Designing a minibinder against a Prevotella DUF721 protein

The target was a DUF721 domain-containing protein from an unclassified Prevotella, possibly just one domain of it. Its largely helical site mixed hydrophobic and charged side chains.

Target sequence: MKRSEAKSLGQIIDEAINMTGQADDFNAYRLSSLWPDVVGQAINRMTTRRYVDSNHIFHVYLTSAVVKNELSFNRTALVEALNKAVGSTVITDIKFH

The 89-residue starting binder: SKEKERKIKALIKAAELLKEKAEAGELTIEETADLTAYLIFKLAQVYGIDLEPFTLKFKSRKEAIAFTERLIDEVEAGRFERIVEEVRQ

Predicted starting complex, target first:
């Protein structure tokens, strides 16, 4: 189980600023920053904006309809790959725009 | 504003703690890089600077600690934009 490992990094931030909830924000940031590693540079260059919302949905904006359709077909695998790359369950879904 | 200044001071305190933990060997080089990138991203939000999510890599613990110290110094001196320019490269 990897829950404690991901939380320990976020707990450092919580301790540092004496606030709670920053672990989730840190993990959301990490997930977003790892997008190029998961999808590769070609798809990353087609990505114009990406972020995790407060409902744990990863929003991805792409310039190619073909790539949007390809990634949408593989949505479940992408969710699993991104969460695995972070080491925590950060998102439950991806919305392509 | 006072709220903006408070947020900046809190993030600098987080950077100081991050540096202390890295100096004490309590963080790996990768962990230090991930946390430092996050702190820069949060600072950019406070400054109203649009910065895409990014990653940092350091070749050594010494490099990671030096970068974190420089981040603190540049923000305290009012030169945070130099850090933003550097990470955008």
């Amino acid at each position: 189980m990897k829950r404690s490992e991901a939380k320990s990094l976020g707990q450092i931030i919580d301790e540092a600023i004496n606030m709670t909830g920053q672990a989730d924000d840190f993990n959301a940031y990490r997930l977003s920053s790892l997008w190029p590693d998961v999808v590769g540079q070609a798809i990353n260059r087609m990505t114009t904006r990406r972020y995790v919302d407060s409902n744990h949905i990863f929003h991805v904006y792409l310039t190619s309809a073909v790539v949007k359709n390809e990634l949408s077909f593989n949505r479940t695998a992408l969710v699993e790959a991104l969460n695995k790359a972070v080491g925590s369950t950060v998102i439950t879904d991806i919305k392509f725009h | 504003s006072k709220e903006k200044e408070r947020k900046i001071k809190a993030l600098i305190k987080a950077a100081e703690l991050l540096k202390e933990k890295a100096e004490a060997g309590e963080l790996t080089i990768e962990e230090t890089a991930d946390l430092t990138a996050y702190l820069i991203f949060k600072l950019a939000q406070v400054y109203g600077i649009d910065l895409e999510p990014f990653t940092l890599k350091f070749k050594s613990r010494k490099e990671a600690i030096a970068f974190t110290e420089r981040l603190i110094d540049e923000v305290e001196a009012g030169r945070f934009e130099r850090i933003v320019e550097e990470v955008r490269q």

All structures and outcomes here were computed, and none was tested experimentally. Each candidate was made from the best design so far, called the reference, and compared with it. Substitutions were always in the binder, and the residues they touched belonged to the target.

1. The first candidate had aspartate in place of Glu31, which rested on target Leu9, and asparagine in place of Glu52, which grazed target Thr48. Predicted affinity decreased sharply. No reliable binding pose emerged, leaving no contacts to explain why.

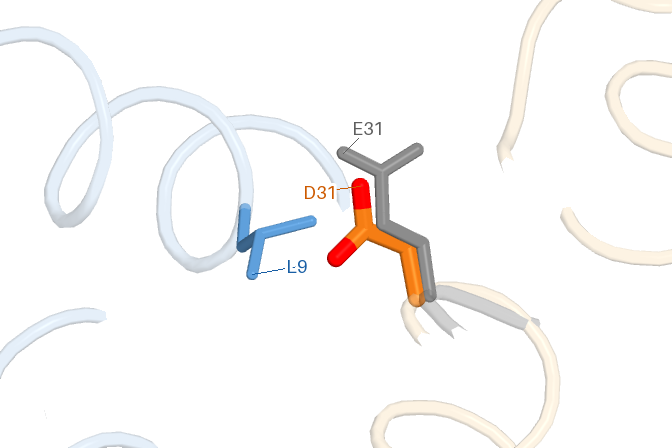
Aspartate in place of Glu31 near target Leu9, overlaid on the earlier pose, with the old side chain gray, the new orange and target residues blue. Throughout, dashed lines are the polar contacts of just the one model drawn; a bond that most other predictions lack is treated as absent in the text.

2. Lysine went in place of Ala10, which grazed target Ile17; isoleucine in place of Leu17, which touched target Glu15 and Ala16; and leucine in place of Glu26, which had no steady contact. Predicted affinity increased, and this became the reference. Lys10 reached target Met19, binder Ile17 kept target Ala16, and binder Ala14 gained target Ala16 and Ile17. Leu26 had no steady partner, so better packing along helix 1 seemed the likeliest cause.

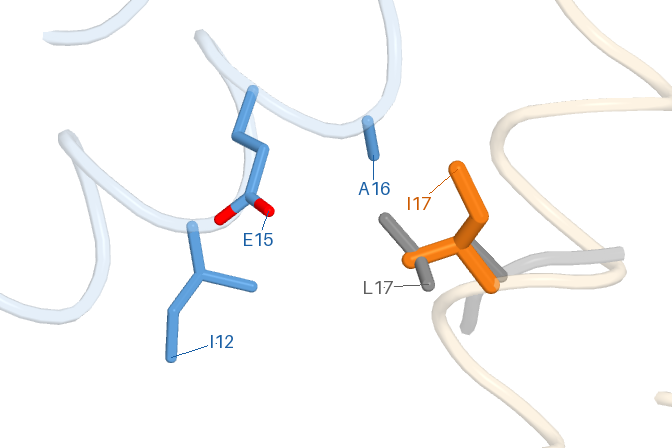
Isoleucine in place of Leu17, with target Ile12, Glu15 and Ala16.

3. Next came alanine in place of Lys21 (on target Ile12), arginine in place of Leu35 (on Leu9, Ile13 and Phe26) and lysine in place of Thr55 (on Ser33). Predicted affinity decreased. Arg35 and Lys55 formed salt bridges with target Asp14 and Asp37, but the binder shifted and its Tyr38 lost target Ile13 and Gln22. The new charge pairs apparently did not compensate.

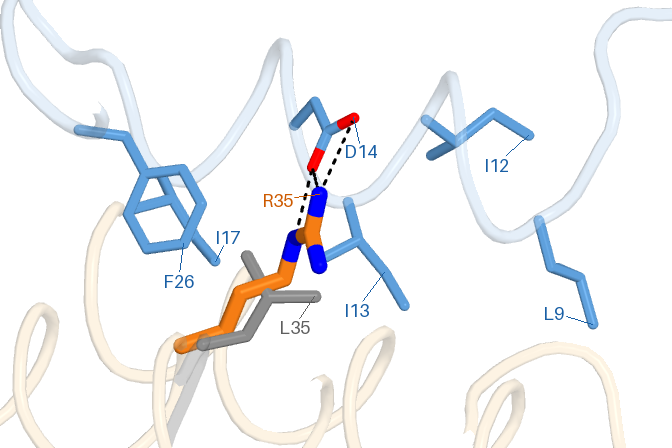
Arginine in place of Leu35, with target Ile13, Asp14 and Phe26.

4. This candidate carried valine in place of Lys10 (on target Met19), methionine in place of Leu35 (on Leu9, Ile13 and Phe26) and phenylalanine in place of Lys42 (salt-bridged to Asp25). Predicted affinity decreased greatly, with no dependable pose. Removing the charge facing target Asp25 may have contributed.

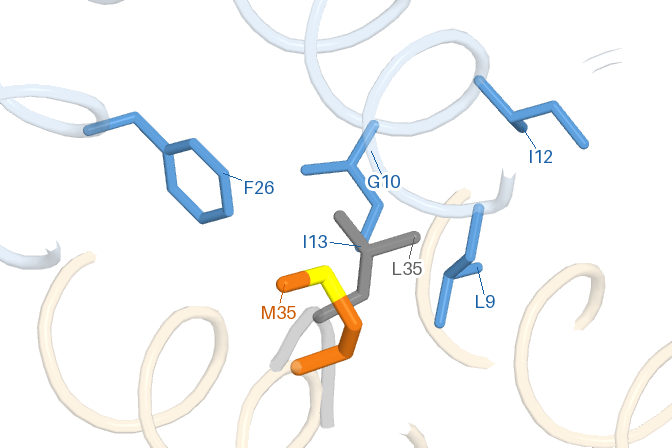
Methionine in place of Leu35, with target Leu9, Ile13 and Phe26.

5. Isoleucine went in place of Tyr38, which lay against target Ile13, Phe26 and Tyr29 and hydrogen-bonded to Gln22 and Asp25. With it came leucine in place of Pro53 (on Tyr29, Ser32 and Ser33) and tyrosine in place of Phe54 (backbone-bonded to Tyr29). A large decrease in predicted affinity followed. The binder could not be placed reliably, perhaps because helix 2 and the following loop were disturbed together.

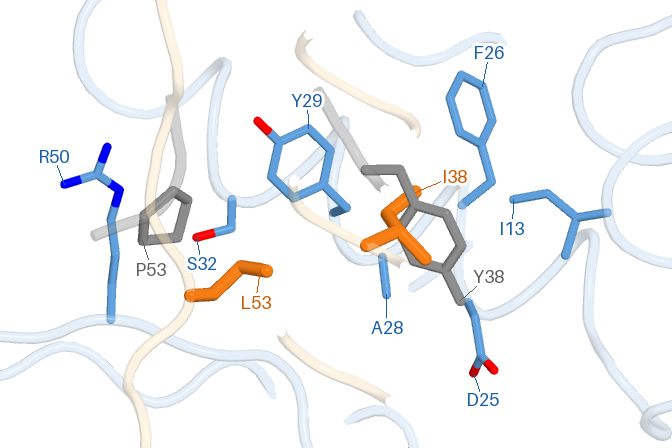
Isoleucine in place of Tyr38 and leucine in place of Pro53, with target Asp25, Phe26 and Tyr29.

6. Alanine in place of Lys21 (on target Ile12) and arginine in place of Leu35 (on Leu9, Ile13 and Phe26) joined glutamine in place of Glu31 (on Leu9). Predicted affinity decreased. Gln31 had no steady partner, Arg35 paired with target Asp14, and the shifted binder lost its Tyr38 hydrogen bonds, plausibly a poor trade.

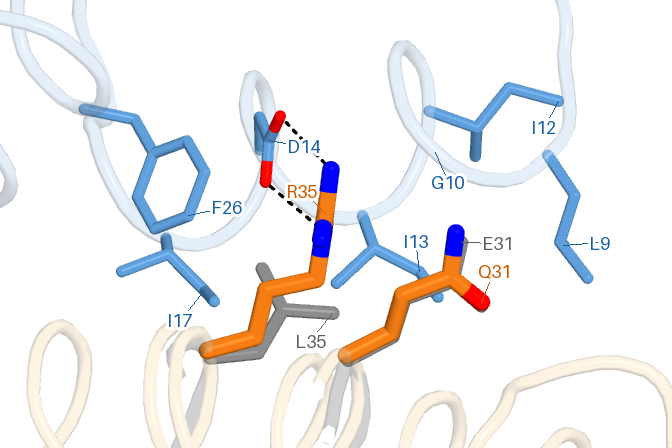
Arginine in place of Leu35 and glutamine in place of Glu31, with target Leu9, Asp14 and Phe26.

7. The substitutions were leucine in place of Lys10 (on target Met19), glutamate in place of Asp34 (on Phe26, salt-bridged to Arg30) and lysine in place of Thr55 (on Ser33). Together they decreased predicted affinity. Glu34 preserved its contacts and Lys55 added a bridge to target Asp37, but Leu10 let go of Met19, a possible cause.

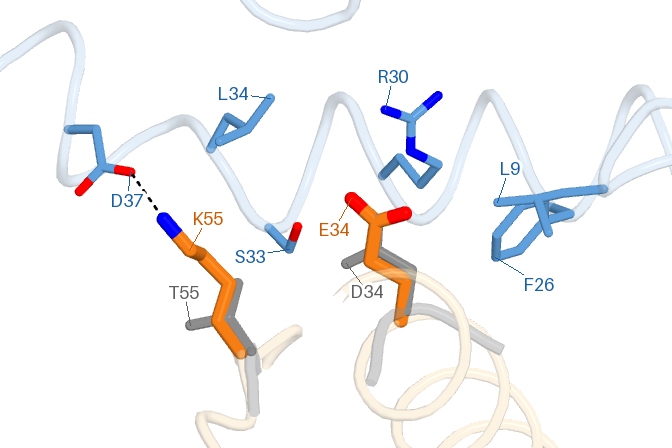
Glutamate in place of Asp34 and lysine in place of Thr55, with target Arg30, Ser33 and Asp37.

8. Helix 2 received methionine in place of Tyr38, which spanned target Ile13, Gln22, Asp25, Phe26 and Tyr29, and phenylalanine in place of Leu39, which touched Ile13. Predicted affinity decreased steeply. Met38 still met target Asp25, Phe26 and Tyr29, without hydrogen bonds, while Phe39 only brushed Gln22. The pose moved, suggesting that the reshaped helix face fitted poorly.

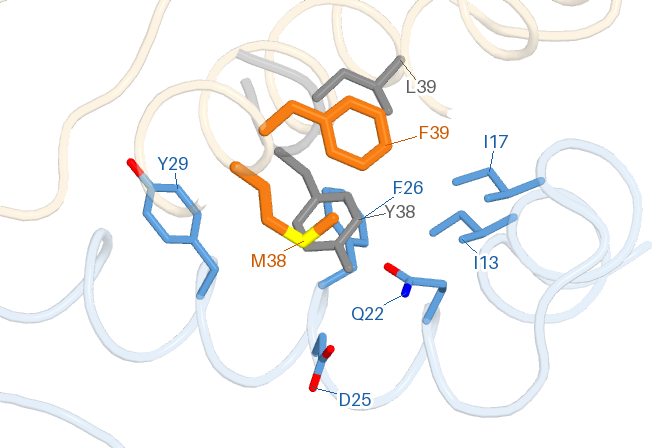
Methionine in place of Tyr38 and phenylalanine in place of Leu39, with target Ile13, Gln22 and Phe26.

9. Leucine went in place of Glu31, which touched target Leu9, and histidine in place of Phe41, which touched Tyr29. Predicted affinity increased greatly, and both were carried into the new reference. Leu31 settled against target Phe26 and His41 kept Tyr29. Binder Ile17 moved from target Ala16 to Ile17 and Asn18, and binder Leu18 gained a backbone hydrogen bond with target Ala16. A nonpolar neighbor probably suited Phe26, though neither substitution was tested alone.

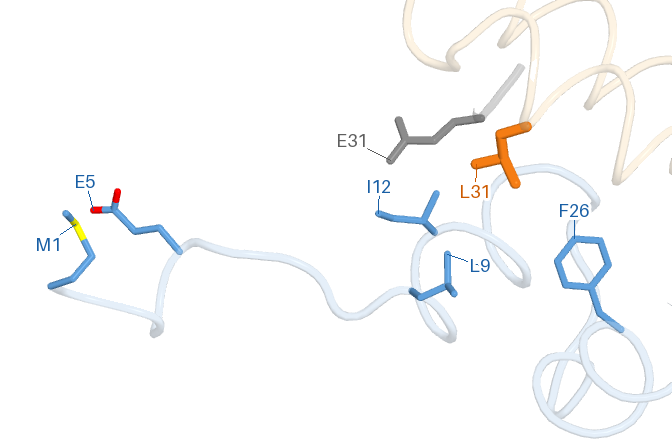
Leucine in place of Glu31, with target Leu9, Ile12 and Phe26.

10. Valine in place of Ile29, which had no steady contact, accompanied arginine in place of Leu35, now on target Phe26. Predicted affinity decreased sharply. Val29 stayed uninvolved and Arg35 retained Phe26, but the binder shifted and its Leu18 and Leu27 lost target Ala16. The long, charged arginine likely suited this hydrophobic spot poorly.

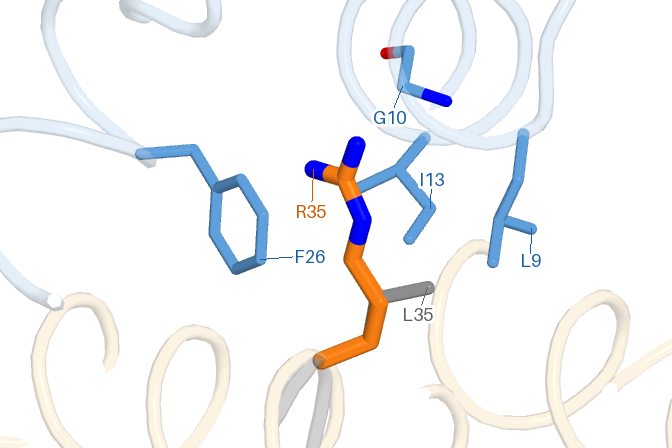
Arginine in place of Leu35 near target Ile13 and Phe26, with the old binder overlaid on the new pose.

11. Arginine in place of Leu35 (on target Phe26) was paired with lysine in place of Thr55 (on Ser33). The decrease in predicted affinity was large. Both kept their partners and Arg35 added target Ile13, but the shifted helix 1 lost target Ile17 and Asn18, which probably mattered more.

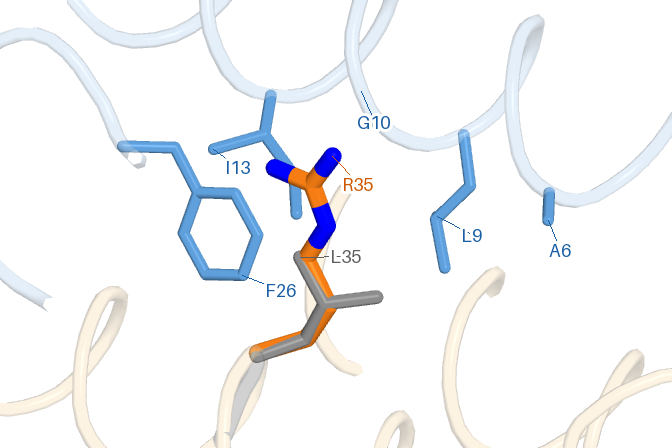
Arginine in place of Leu35 near target Leu9, Ile13 and Phe26, with the old binder overlaid on the new pose.

12. Alanine in place of Lys21, now only brushing target Glu15 and Ala16, joined arginine in place of Leu35 (on Phe26) and lysine in place of Thr55 (on Ser33). Predicted affinity decreased greatly. Salt bridges formed to target Asp14 and Asp37, but apparently could not offset a shift that cost helix 1 its backbone bond and nearby packing.

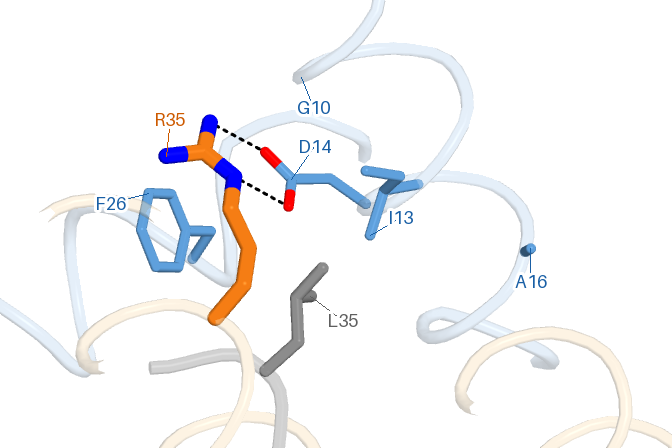
Arginine in place of Leu35, with target Asp14, Ala16 and Phe26.

13. This candidate combined arginine in place of Leu35 (on target Phe26), lysine in place of Thr55 (on Ser33) and lysine in place of Ala77 (helix 3, no steady contact). Predicted affinity decreased steeply. Arg35 reached target Ile17, Lys55 bridged to Asp37, and Lys77 found no partner. The binder again shifted and lost the same helix 1 contacts, the likely cause.

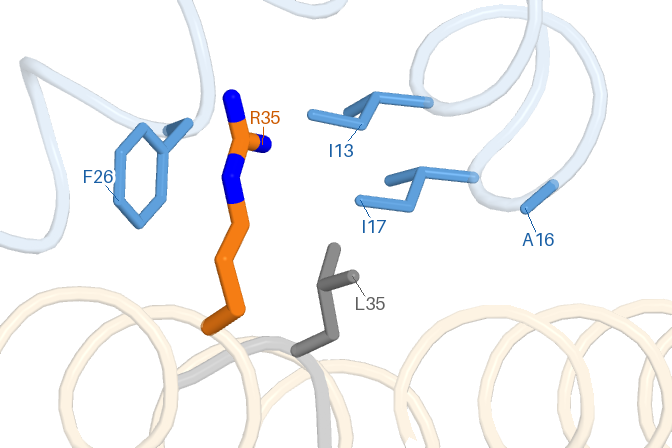
Arginine in place of Leu35, with target Ile13, Ile17 and Phe26.

14. Alanine went in place of Lys21 (grazing target Glu15 and Ala16), and lysine in place of Thr55 (on Ser33). The pair sharply decreased predicted affinity. Ala21 had no steady contact, Lys55 moved to target Leu34, and helix 1 lost target Ile17 and Asn18. The pose could evidently slip even with binder Leu35 intact.

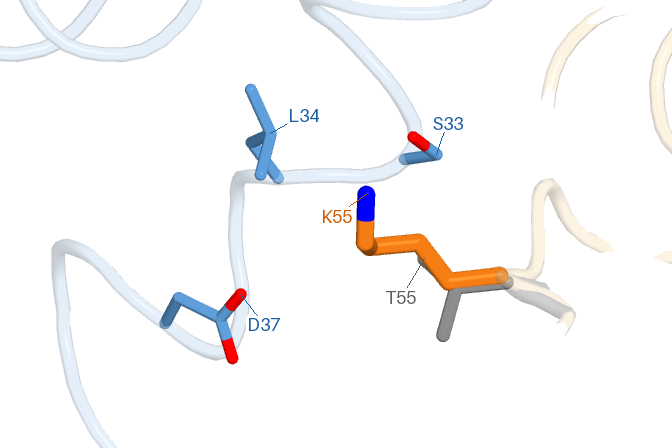
Lysine in place of Thr55 near target Ser33, Leu34 and Asp37, with the old binder overlaid on the new pose.

15. Phenylalanine went in place of Tyr38, which touched target Phe26 and Tyr29 and hydrogen-bonded to Gln22 and Asp25, and methionine in place of Phe54, backbone-bonded to Tyr29. Predicted affinity was essentially unchanged, and the reference stayed. Phe38 kept the packing and added target Ile17, while Met54 kept the backbone bond. Binder Lys42 traded its Asp25 bridge for a hydrogen bond to Gln22. The ring at 38 seemed to matter more than its hydroxyl.

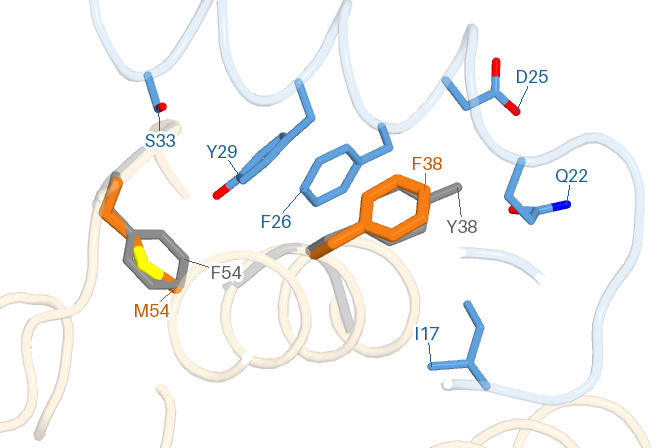
Phenylalanine in place of Tyr38 and methionine in place of Phe54, with target Asp25, Phe26 and Tyr29.

16. Helix 1 received proline in place of Ala14 (on target Ile17), glutamine in place of Ile17 (on target Ile17 and Asn18) and arginine in place of Lys21 (grazing Glu15 and Ala16). Predicted affinity held about level, leaving the reference in place. Pro14 added target Met19, and Gln17 and Arg21 hydrogen-bonded to the target's Glu15 backbone, perhaps balancing the bond that binder Leu18 lost.

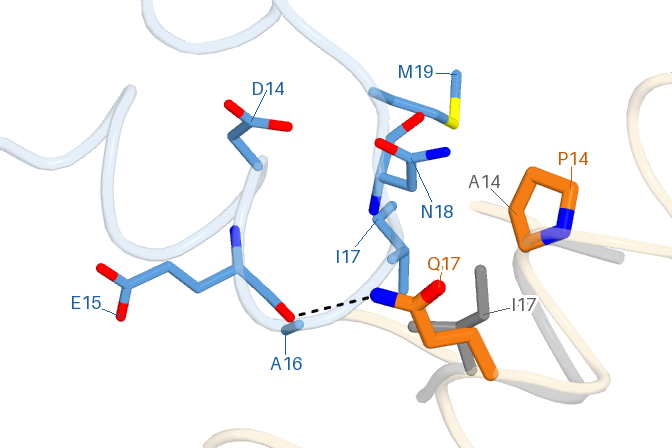
Glutamine in place of Ile17 and proline in place of Ala14, with target Glu15, Ile17 and Met19.

17. Threonine in place of Lys10 (on target Met19) came with valine in place of Leu35 (on Phe26). Predicted affinity decreased. Val35 kept Phe26, but Thr10 merely skimmed target Ile17, and contacts with target Ala16 and a salt bridge to Arg50 disappeared. The shorter side chains may have supported the interface less well.

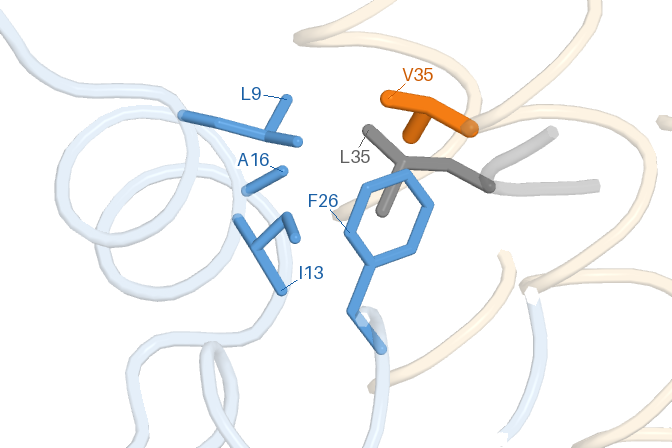
Valine in place of Leu35, with target Leu9, Ile13 and Phe26.

18. Alanine went in place of Lys21 (grazing target Glu15 and Ala16), and isoleucine in place of Thr68 (helix 3, no steady contact). A large decrease in predicted affinity resulted. Ala21 only brushed target Leu9, Ile68 stayed uninvolved, and helix 1 shifted and lost its backbone bond. The slight contacts of Lys21 did not explain so large an effect.

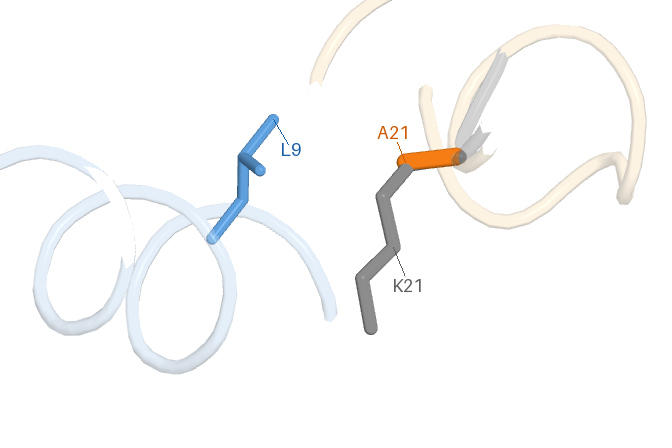
Alanine in place of Lys21 near target Leu9, with the old binder overlaid on the new pose.

19. This candidate had serine in place of Leu27 (on target Ala16), lysine in place of Ala37 (grazing Tyr29) and phenylalanine in place of His41 (on Tyr29). Predicted affinity decreased greatly, and no trustworthy pose remained. Earlier designs had docked with Phe41, so lost packing at 27 or crowding at 37 seemed likelier causes.

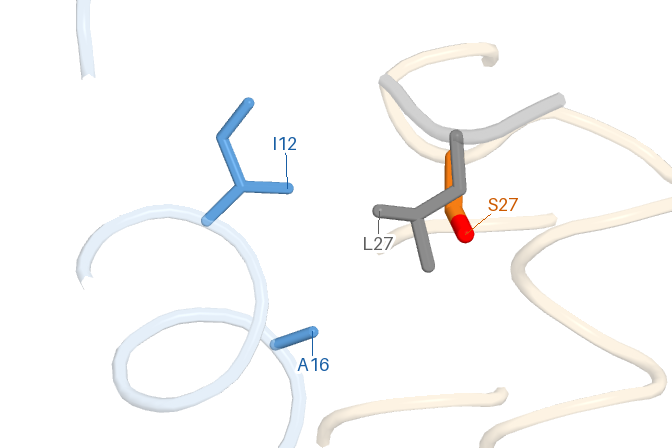
Serine in place of Leu27 near target Ile12 and Ala16, overlaid on the earlier pose.

The best design was candidate 9, with a confidently modelled interface and far higher predicted affinity than the start. It carried Lys10, Ile17 and Leu26 from candidate 2, plus Leu31 and His41.

Its sequence: SKEKERKIKKLIKAAEILKEKAEAGLLTIELTADLTAYLIHKLAQVYGIDLEPFTLKFKSRKEAIAFTERLIDEVEAGRFERIVEEVRQ

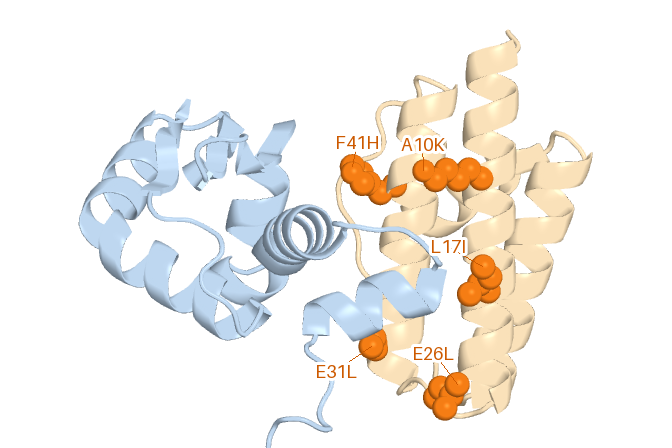
The final complex, with the target pale blue, the binder pale orange and side chains that differ from the start as orange spheres.

The predictions favored a hydrophobic center on helix 2: leucines at 31 and 35 against target Phe26, Leu39 against target Ile17, and an aromatic ring at 38 against Phe26 and Tyr29. Around it, binder His41 met target Tyr29, while Asp34, Lys42 and Glu52 paired with target Arg30, Asp25 and Arg50, respectively.

On one flank, they favored helix 1 lying along target Ala16 to Met19, with lysine at 10, a long basic side chain at 21 and Leu27 packed nearby. On the other, binder Pro53 and Thr55 covered target Ser33, and position 54 bonded through its backbone, accepting phenylalanine or methionine.

The substitutions to avoid were arginine at 35, alanine at 21, lysine at 55 and nonaromatic residues at 38, although each was tried only in combination. New salt bridges never increased predicted affinity when the binder shifted from its pose.